# Reading a minibinder's interface with a methyltransferase

A lone phenylalanine stands out among the glycines and charged residues of this site on an alphaproteobacterial methyltransferase. The starting minibinder, 78 residues long, meets the site mainly through two helices and a loop. All structures and binding effects here are computed, not measured, and may be mistaken.

Target sequence: MSADPAGVRAVYDRNAVAFDARRRESRMETGWISRFAALLPDGAEVLDLGCGSGEPVARLLLDAGFRVTGADFSPSMLRIARATFPRAEWIEADMRDLDLGRTFDGIVAWHSVFHLTVQEQRAALPRIAAHLRPGGVLMMTSGITEGESDGQVGKDRVYHASLDAAEYRRILAGQGVPVTEFVVDDPETGGSNILMARRS

Starting binder: GRRPRRHTVRSELVDGVFHYRIQVEGGEPVDMLVPQPNVLSMFLFAAADELDLSDDEIRAVAEELIERKFALEAEAAR

The predicted pose of the binder on its target:
């Protein structure tokens, strides 16, 4: 029986400090962030969607010289992010009804979208795509087969879901942001699936 | 960082669920049930936290888990 999707915020709120401590040590994302960065102009504006405390993704983006906005629904995570990275903008937002009122040259959604239900992902992906400028790049982790499962954060179970890989491709292509690369079971990132997509 | 510890993985596919048992040198094994192996990292990171794995250890374990997944899937498809 899958964890309650409504409980994801509370899980991250009560585990924020321990989660941040673990994420500060992670280097596995460096190669993918570098590949993402190479597709964008110097000083590009980038959204870290589901940013948590900013580690490691927002930190890596800041180190690459980008203007970073982090969005997350956990107040505890954002408190840590604001204290750690005062140079970035931090917004409390829920990607289920995302509307930041502006667009970005790039969006990274690393280990965040798969906390939404199947139907929530179907609704959120067009909204996420709408936040990309022409030529903008999305890098997102996901599952590849429609279904639900549990993850774990600390001692808490946490909800996960995915769409079929073909459905991610279909939705994003329909928004003018076709997938350009979709790597499955990447051992460098512990068995993550990573898609890259670009707005035409 | 510290030197990567050796690990062992036992694996079995039962009724569409991947049953992994991961043990690192000198520690207790961790069981990891992966009913839908389409985000292996989320299961591995929970096990990695419990096993206190370094990034290098996570990569090494991930490589073996992926290899065993493919082998088990191929066997089941026969």
């Amino acid at each position: 029986m899958s964890a309650d999707p409504a409980g994801v915020r509370a899980v991250y709120d009560r585990n924020a400090v321990a989660f941040d401590a673990r994420r500060r040590e992670s280097r596995m994302e460096t190669g993918w962030i570098s590949r993402f960065a190479a597709l964008l102009p110097d000083g590009a504006e980038v959204l870290d969607l589901g940013c948590g405390s900013g580690e490691p993704v927002a930190r890596l983006l800041l180190d690459a010289g980008f203007r970073v906005t982090g969005a997350d629904f956990s107040p505890s995570m954002l408190r840590i992010a604001r204290a750690t990275f005062p140079r970035a903008e931090w917004i409390e937002a829920d990607m289920r009804d995302l509307d930041l009122g502006r667009t970005f040259d790039g969006i990274v959604a690393w280990h965040s979208v798969f906390h939404l239900t199947v139907q929530e992902q179907r609704a959120a992906l067009p909204r996420i795509a709408a936040h990309l400028r022409p030529g903008g790049v999305l890098m997102m982790t996901s599952g590849i087969t429609e279904g639900e499962s549990d993850g774990q954060v600390g001692k808490d179970r946490v909800y996960h879901a995915s769409l079929d890989a073909a459905e991610y491709r279909r939705i994003l292509a329909g928004q003018g942001v076709p997938v350009t690369e979709f790597v499955v079971d990447d051992p460098e990132t512990g068995g993550s699936n990573i898609l890259m997509a670009r707005r035409s | 960082g510290r030197r990567p510890r050796r690990h062992t993985v036992r694996s079995e596919l039962v009724d569409g669920v991947f049953h992994y048992r991961i043990q690192v040198e000198g520690g207790e094994p961790v069981d990891m049930l992966v009913p839908q192996p389409n985000v292996l990292s989320m299961f591995l990171f929970a096990a990695a936290d419990e096993l206190d794995l370094s990034d290098d250890e996570i990569r090494a374990v991930a490589e073996e888990l992926i290899e065993r997944k493919f082998a088990l899937e191929a066997e089941a498809a026969r």

Each round alters the baseline, the best design up to that point.

## The binder's second helix

What does R59K do in the binder's second helix? It is expected to enhance affinity. Arg59 only packs against the target's Glu188, whereas lysine also forms a salt bridge with it. That pairing probably outweighs a hydrogen bond lost between the binder's Gln36 and the target's Thr145. Lys59 joins the baseline.

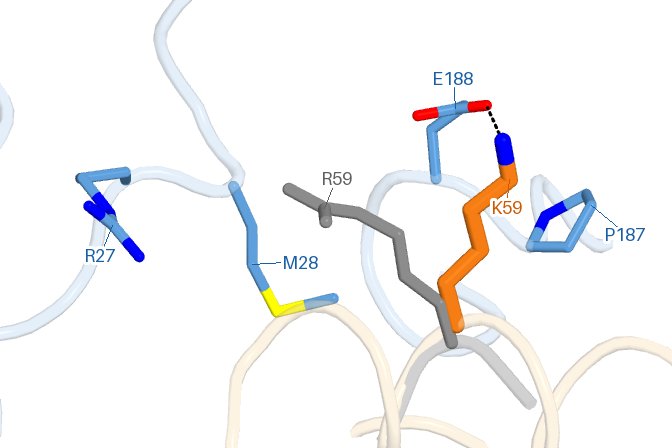
R59K near Glu188, with the old side chain gray, the new one orange and target residues blue. Throughout, dashed lines are the polar contacts of just the one model drawn; a bond that most other predictions lack is treated as absent in the text.

## The start of the first helix

How does S41V fare in the first helix? The modelled interaction gets much weaker. Ser41 hydrogen-bonds to the target's Ser192 and, backbone to backbone, to Gly190 and Gly191. Valine is branched and lacks a hydroxyl, which may spoil this close fit, but the variant has no reliable pose to confirm that.

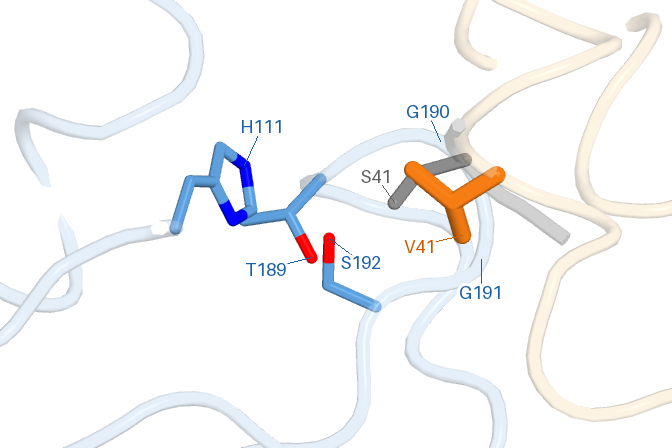
S41V laid onto the earlier pose, beside Gly190, Gly191 and Ser192.

What about L40Y, next door? It is predicted to be very harmful. Leu40 rests on the target's Gly191, while tyrosine lies against Asp185 instead. The binder's Ser41 loses Gly190 and its Val39 loses Phe114, suggesting that the larger ring unseats its neighbours.

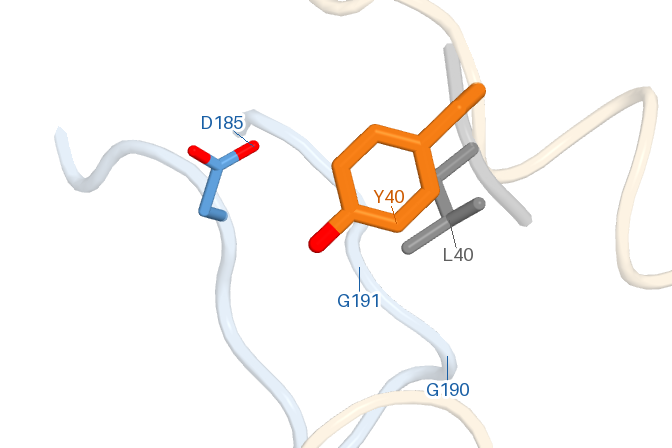
L40Y with the target's Asp185, Gly190 and Gly191.

What follows from V39Y in the preceding loop? Affinity is expected to fall. Tyrosine keeps valine's contact with the target's Phe114, adds Gly143 and His160, and hydrogen-bonds to the backbone of Ala161 and Ser162. These gains do not explain the result, though the binder's Ser41 does lose its packing on Gly190.

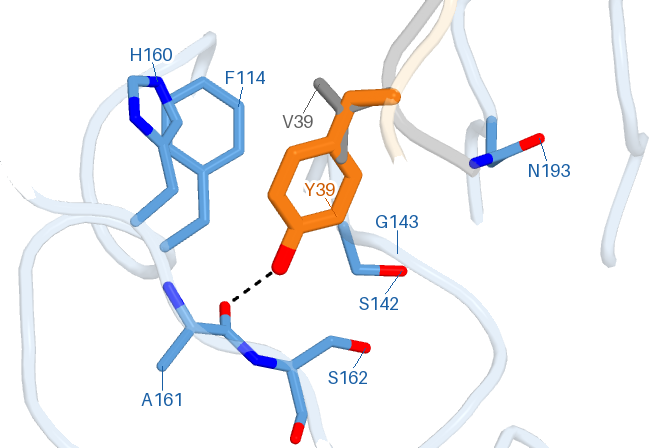
V39Y among the target's Phe114, His160, Ala161 and Ser162.

## Around the target's Asp185–Ser192 loop

How does F70Y affect the second helix? The modelled interaction gets stronger. Phe70 has no lasting contact with the target, but tyrosine packs against Asp185 and hydrogen-bonds to it. A hydroxyl suits a carboxylate, which likely explains the gain. Tyr70 is kept.

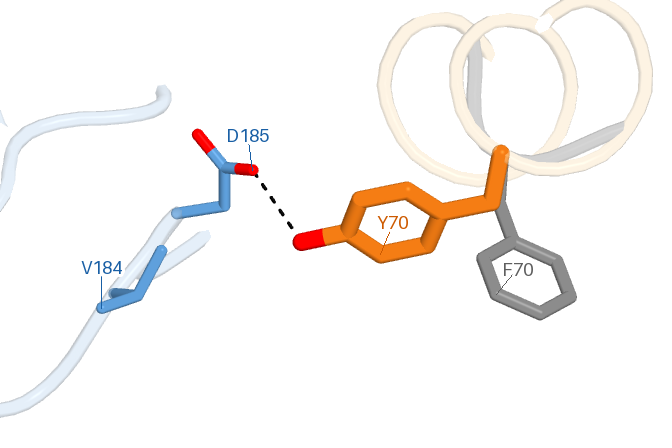
F70Y beside the target's Val184 and Asp185.

What does S41V do on this updated baseline? It is expected to reduce affinity. Valine sits against the target's His111, Gly190 and Ser192 but makes none of serine's hydrogen bonds. Greasy contact appears to be a poor substitute for polar pairing here.

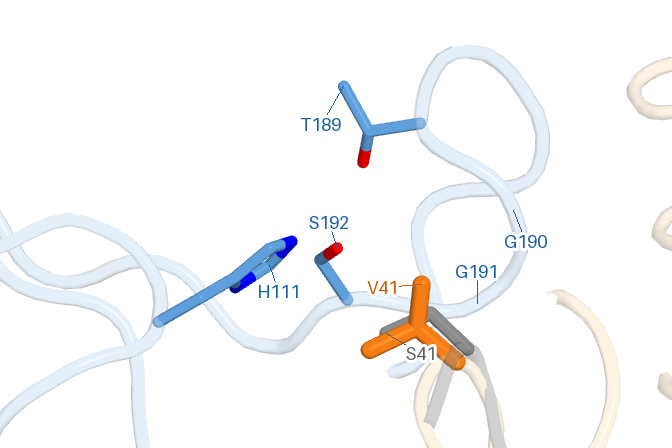
S41V with the target's His111, Gly190, Gly191 and Ser192.

What happens when E63Q removes a charge from the second helix? The change is predicted to be harmless, with no clear benefit. Glutamate and glutamine both pack on the target's Pro187, so shape may matter more than charge. Glu63 stays.

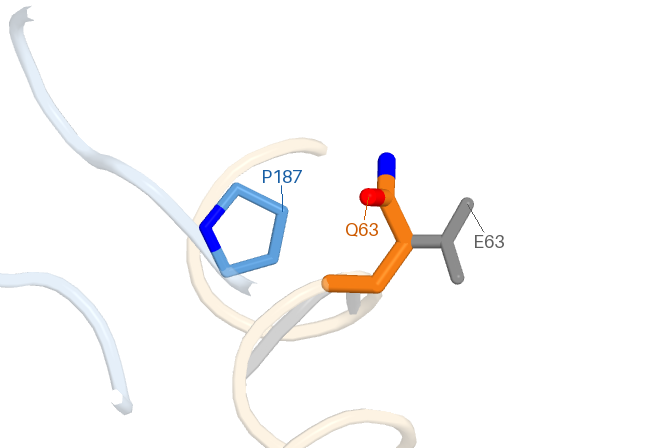
E63Q next to the target's Pro187.

## The target's Arg22–Met28 stretch

How do F45E and D55E, one in each helix, fare together? The pair is predicted to be helpful. Phe45 lies against the target's Met28 and Gly190, whereas Glu45 forms salt bridges with Arg22 and Arg23. Asp55 hydrogen-bonds to the backbone of Arg27, and the longer Glu55 bonds to that of Met28 too, packing against both residues.

Elsewhere, the binder's Pro35 and Asn38 pick up the target's Asp150, and its Pro37 picks up Glu148. Acids plausibly suit this arginine-rich stretch, but neither change can be credited alone. Both enter the baseline.

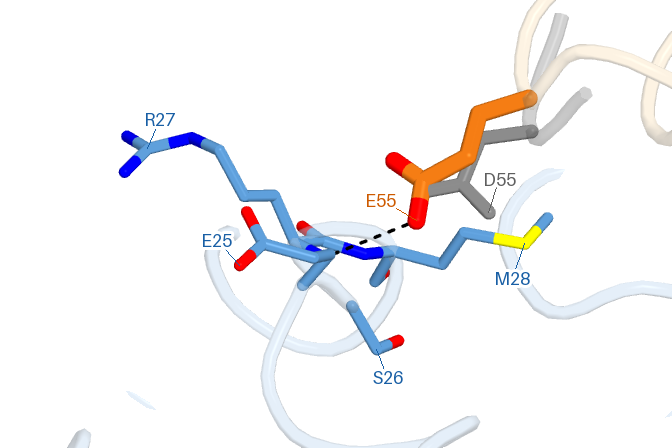
D55E alongside the target's Ser26, Arg27 and Met28.

## The target's strands and flanking charges

What comes of combining F43Y in the first helix with K59M in the second? The modelled interaction weakens. Phe43 covers the target's Gly151 and Gln152, while tyrosine trades Gln152 for Val153, Val158 and a hydrogen bond to His160. Methionine still touches Glu188 but cannot form lysine's salt bridge. The binder also gains backbone bonds to Gln152 and Gly154 while losing Glu148 and Asp150. Either change could be responsible.

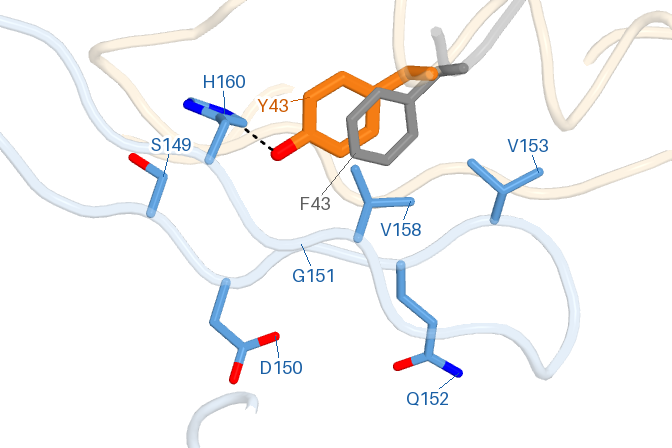
F43Y near the target's Gly151, Val153, Val158 and His160.

What is the effect of D49Y in the first helix? It is expected to reduce affinity. Asp49 forms a salt bridge with the target's Arg22, which the neutral tyrosine only grazes. Losing the charge pair is a likely cause, though contacts with Glu148 and Asp150 also go.

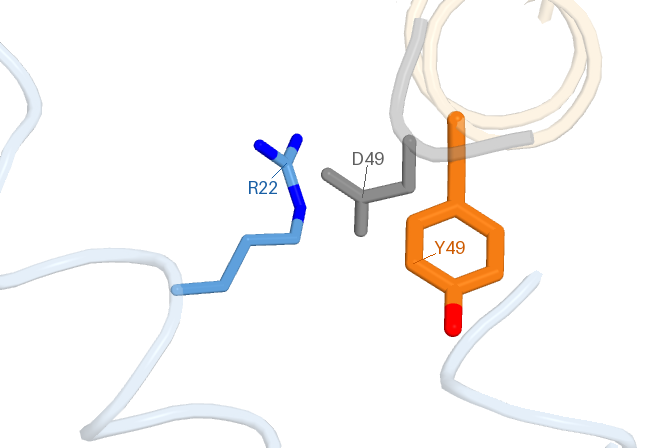
D49Y beside the target's Arg22.

How does the binder's loop respond to N38D? The change is predicted to be harmful. Asn38 hydrogen-bonds to the backbone of the target's Asp150 and leans on His160, but aspartate holds no stable contact. Its side chain cannot donate a hydrogen bond, and its charge may be repelled by Asp150.

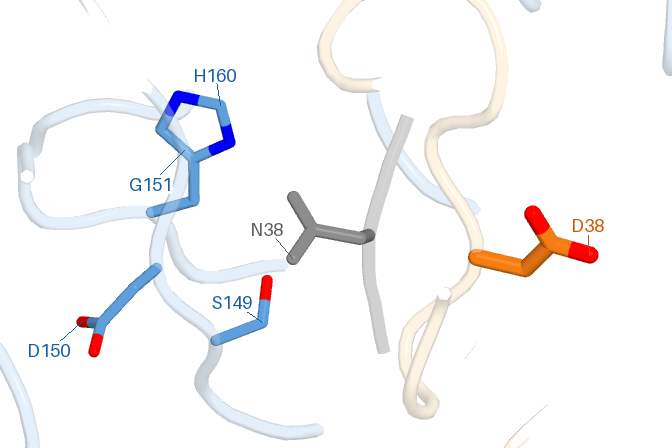
N38D with the target's Asp150 and His160.

What if F43Y is paired with E55K? Predicted affinity drops. Tyr43 again bonds to the target's His160. Lys55 gives up glutamate's backbone hydrogen bonds and merely rests against Arg27, another positively charged residue. Tyr43 appears in both weaker pairs, but it is never tested alone, so its share is unknown.

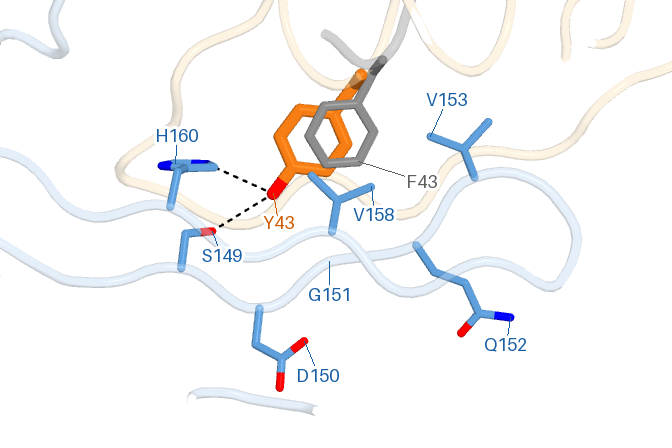
F43Y among the target's Gly151, Gln152, Val153 and His160.

## In and around the first helix

What does L40D do at the start of this helix? The modelled interaction becomes far weaker. Leucine's packing on the target's Gly191 disappears, and aspartate only brushes Gly143, Ser149, His160 and Asn193. A short, charged side chain seems unable to fill leucine's place.

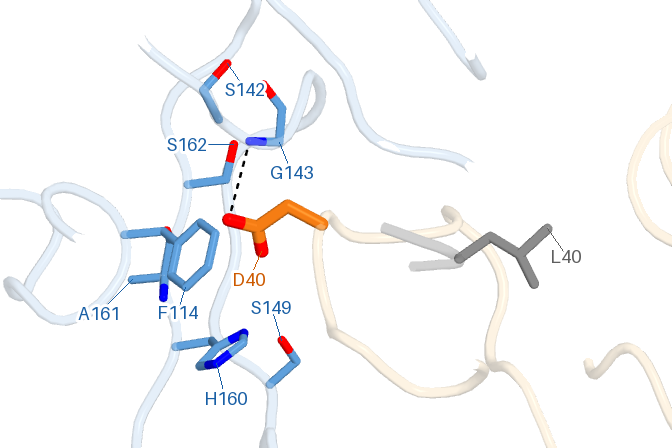
L40D near Gly143, Ser149 and His160, with the old binder laid onto the new pose.

And L40F, at the same position? It is expected to lower affinity. Phenylalanine packs on the target's Gly191 just as leucine does, yet binder contacts with Glu148 and Asp150 are lost. Taken with tyrosine and aspartate, this suggests that leucine's shape matters as well as its hydrophobicity.

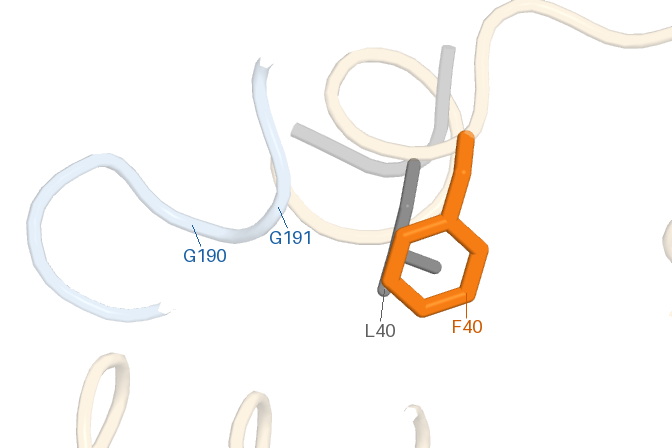
L40F by the target's Gly190 and Gly191.

How does V39Q play out in the loop? It is predicted to be strongly harmful. Val39 now packs against the target's Phe114 and His160, whereas glutamine only skims Gly143 and Asn193. Since tyrosine also falls short, this aromatic patch seems to prefer a compact, nonpolar partner.

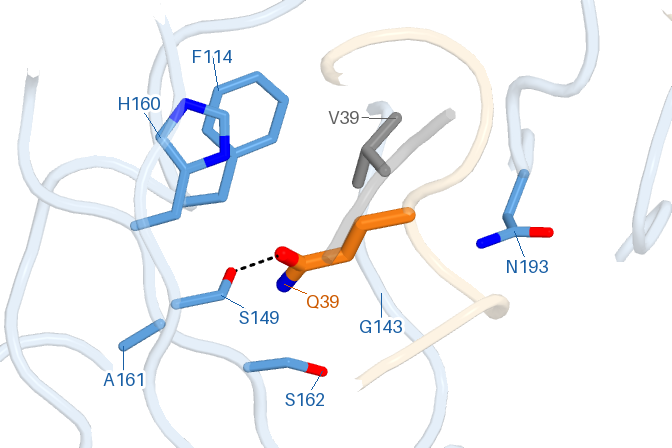
V39Q with the target's Phe114, Gly143, His160 and Asn193.

What does A46R do midway along the first helix? Affinity is expected to fall sharply. Ala46 scarcely reaches the target's Gln152 and Gly154. Arginine packs on Gln152, but contacts with Glu148 and Asp150 vanish. Its bulk may shift the binder, although the contacts alone do not account for so large a loss.

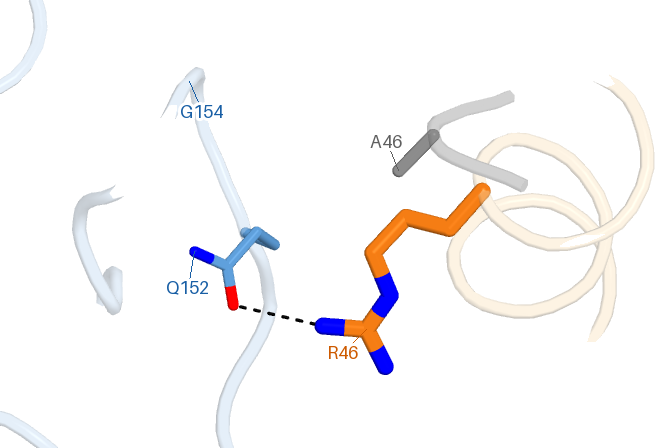
A46R near the target's Gln152 and Gly154.

## What this target wants

The best design carries F45E, D55E, R59K and F70Y. It is predicted to bind far better than the starting binder, with a confidently modelled interface.

Final binder: GRRPRRHTVRSELVDGVFHYRIQVEGGEPVDMLVPQPNVLSMFLEAAADELDLSEDEIKAVAEELIERKYALEAEAAR

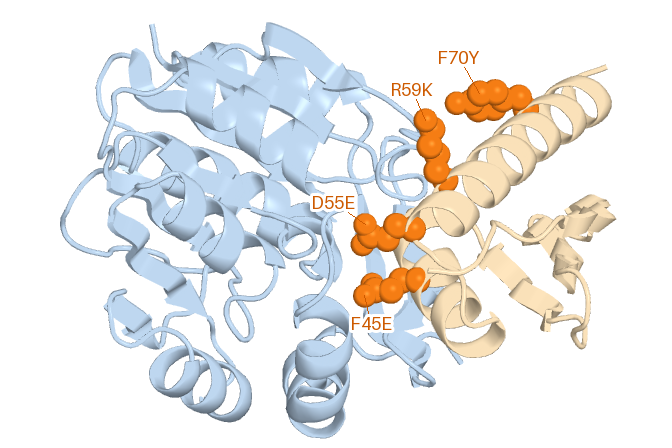
The final complex, with the target pale blue, the binder pale orange and side chains that differ from the start as orange spheres.

At the centre, the predictions favor keeping the binder's original residues. Asn38 supplies a neutral amide for the backbone of the target's Asp150, and Val39 a compact hydrophobe for Phe114. Leu40 rests on Gly191, while the small, polar Ser41 bonds to the Gly190–Ser192 segment.

Around that centre, they favor complementary charges and hydrogen bonds. The binder's Glu45, Asp49 and Glu55 face the target's Arg22–Met28 stretch, with Glu45 and Glu55 supported only as a pair. Lys59 answers the target's Glu188, and Tyr70 joins Lys69 at Asp185. Position 63 accepts either glutamate or glutamine.

The predictions argue against aromatic rings at binder positions 39 and 40, aspartate at 38 or 40, glutamine at 39, valine at 41, arginine at 46 and tyrosine at 49. Tyr43, Lys55 and Met59 remain suspect only in combination. On this surface, a side chain that touches more of the target does not necessarily improve predicted affinity.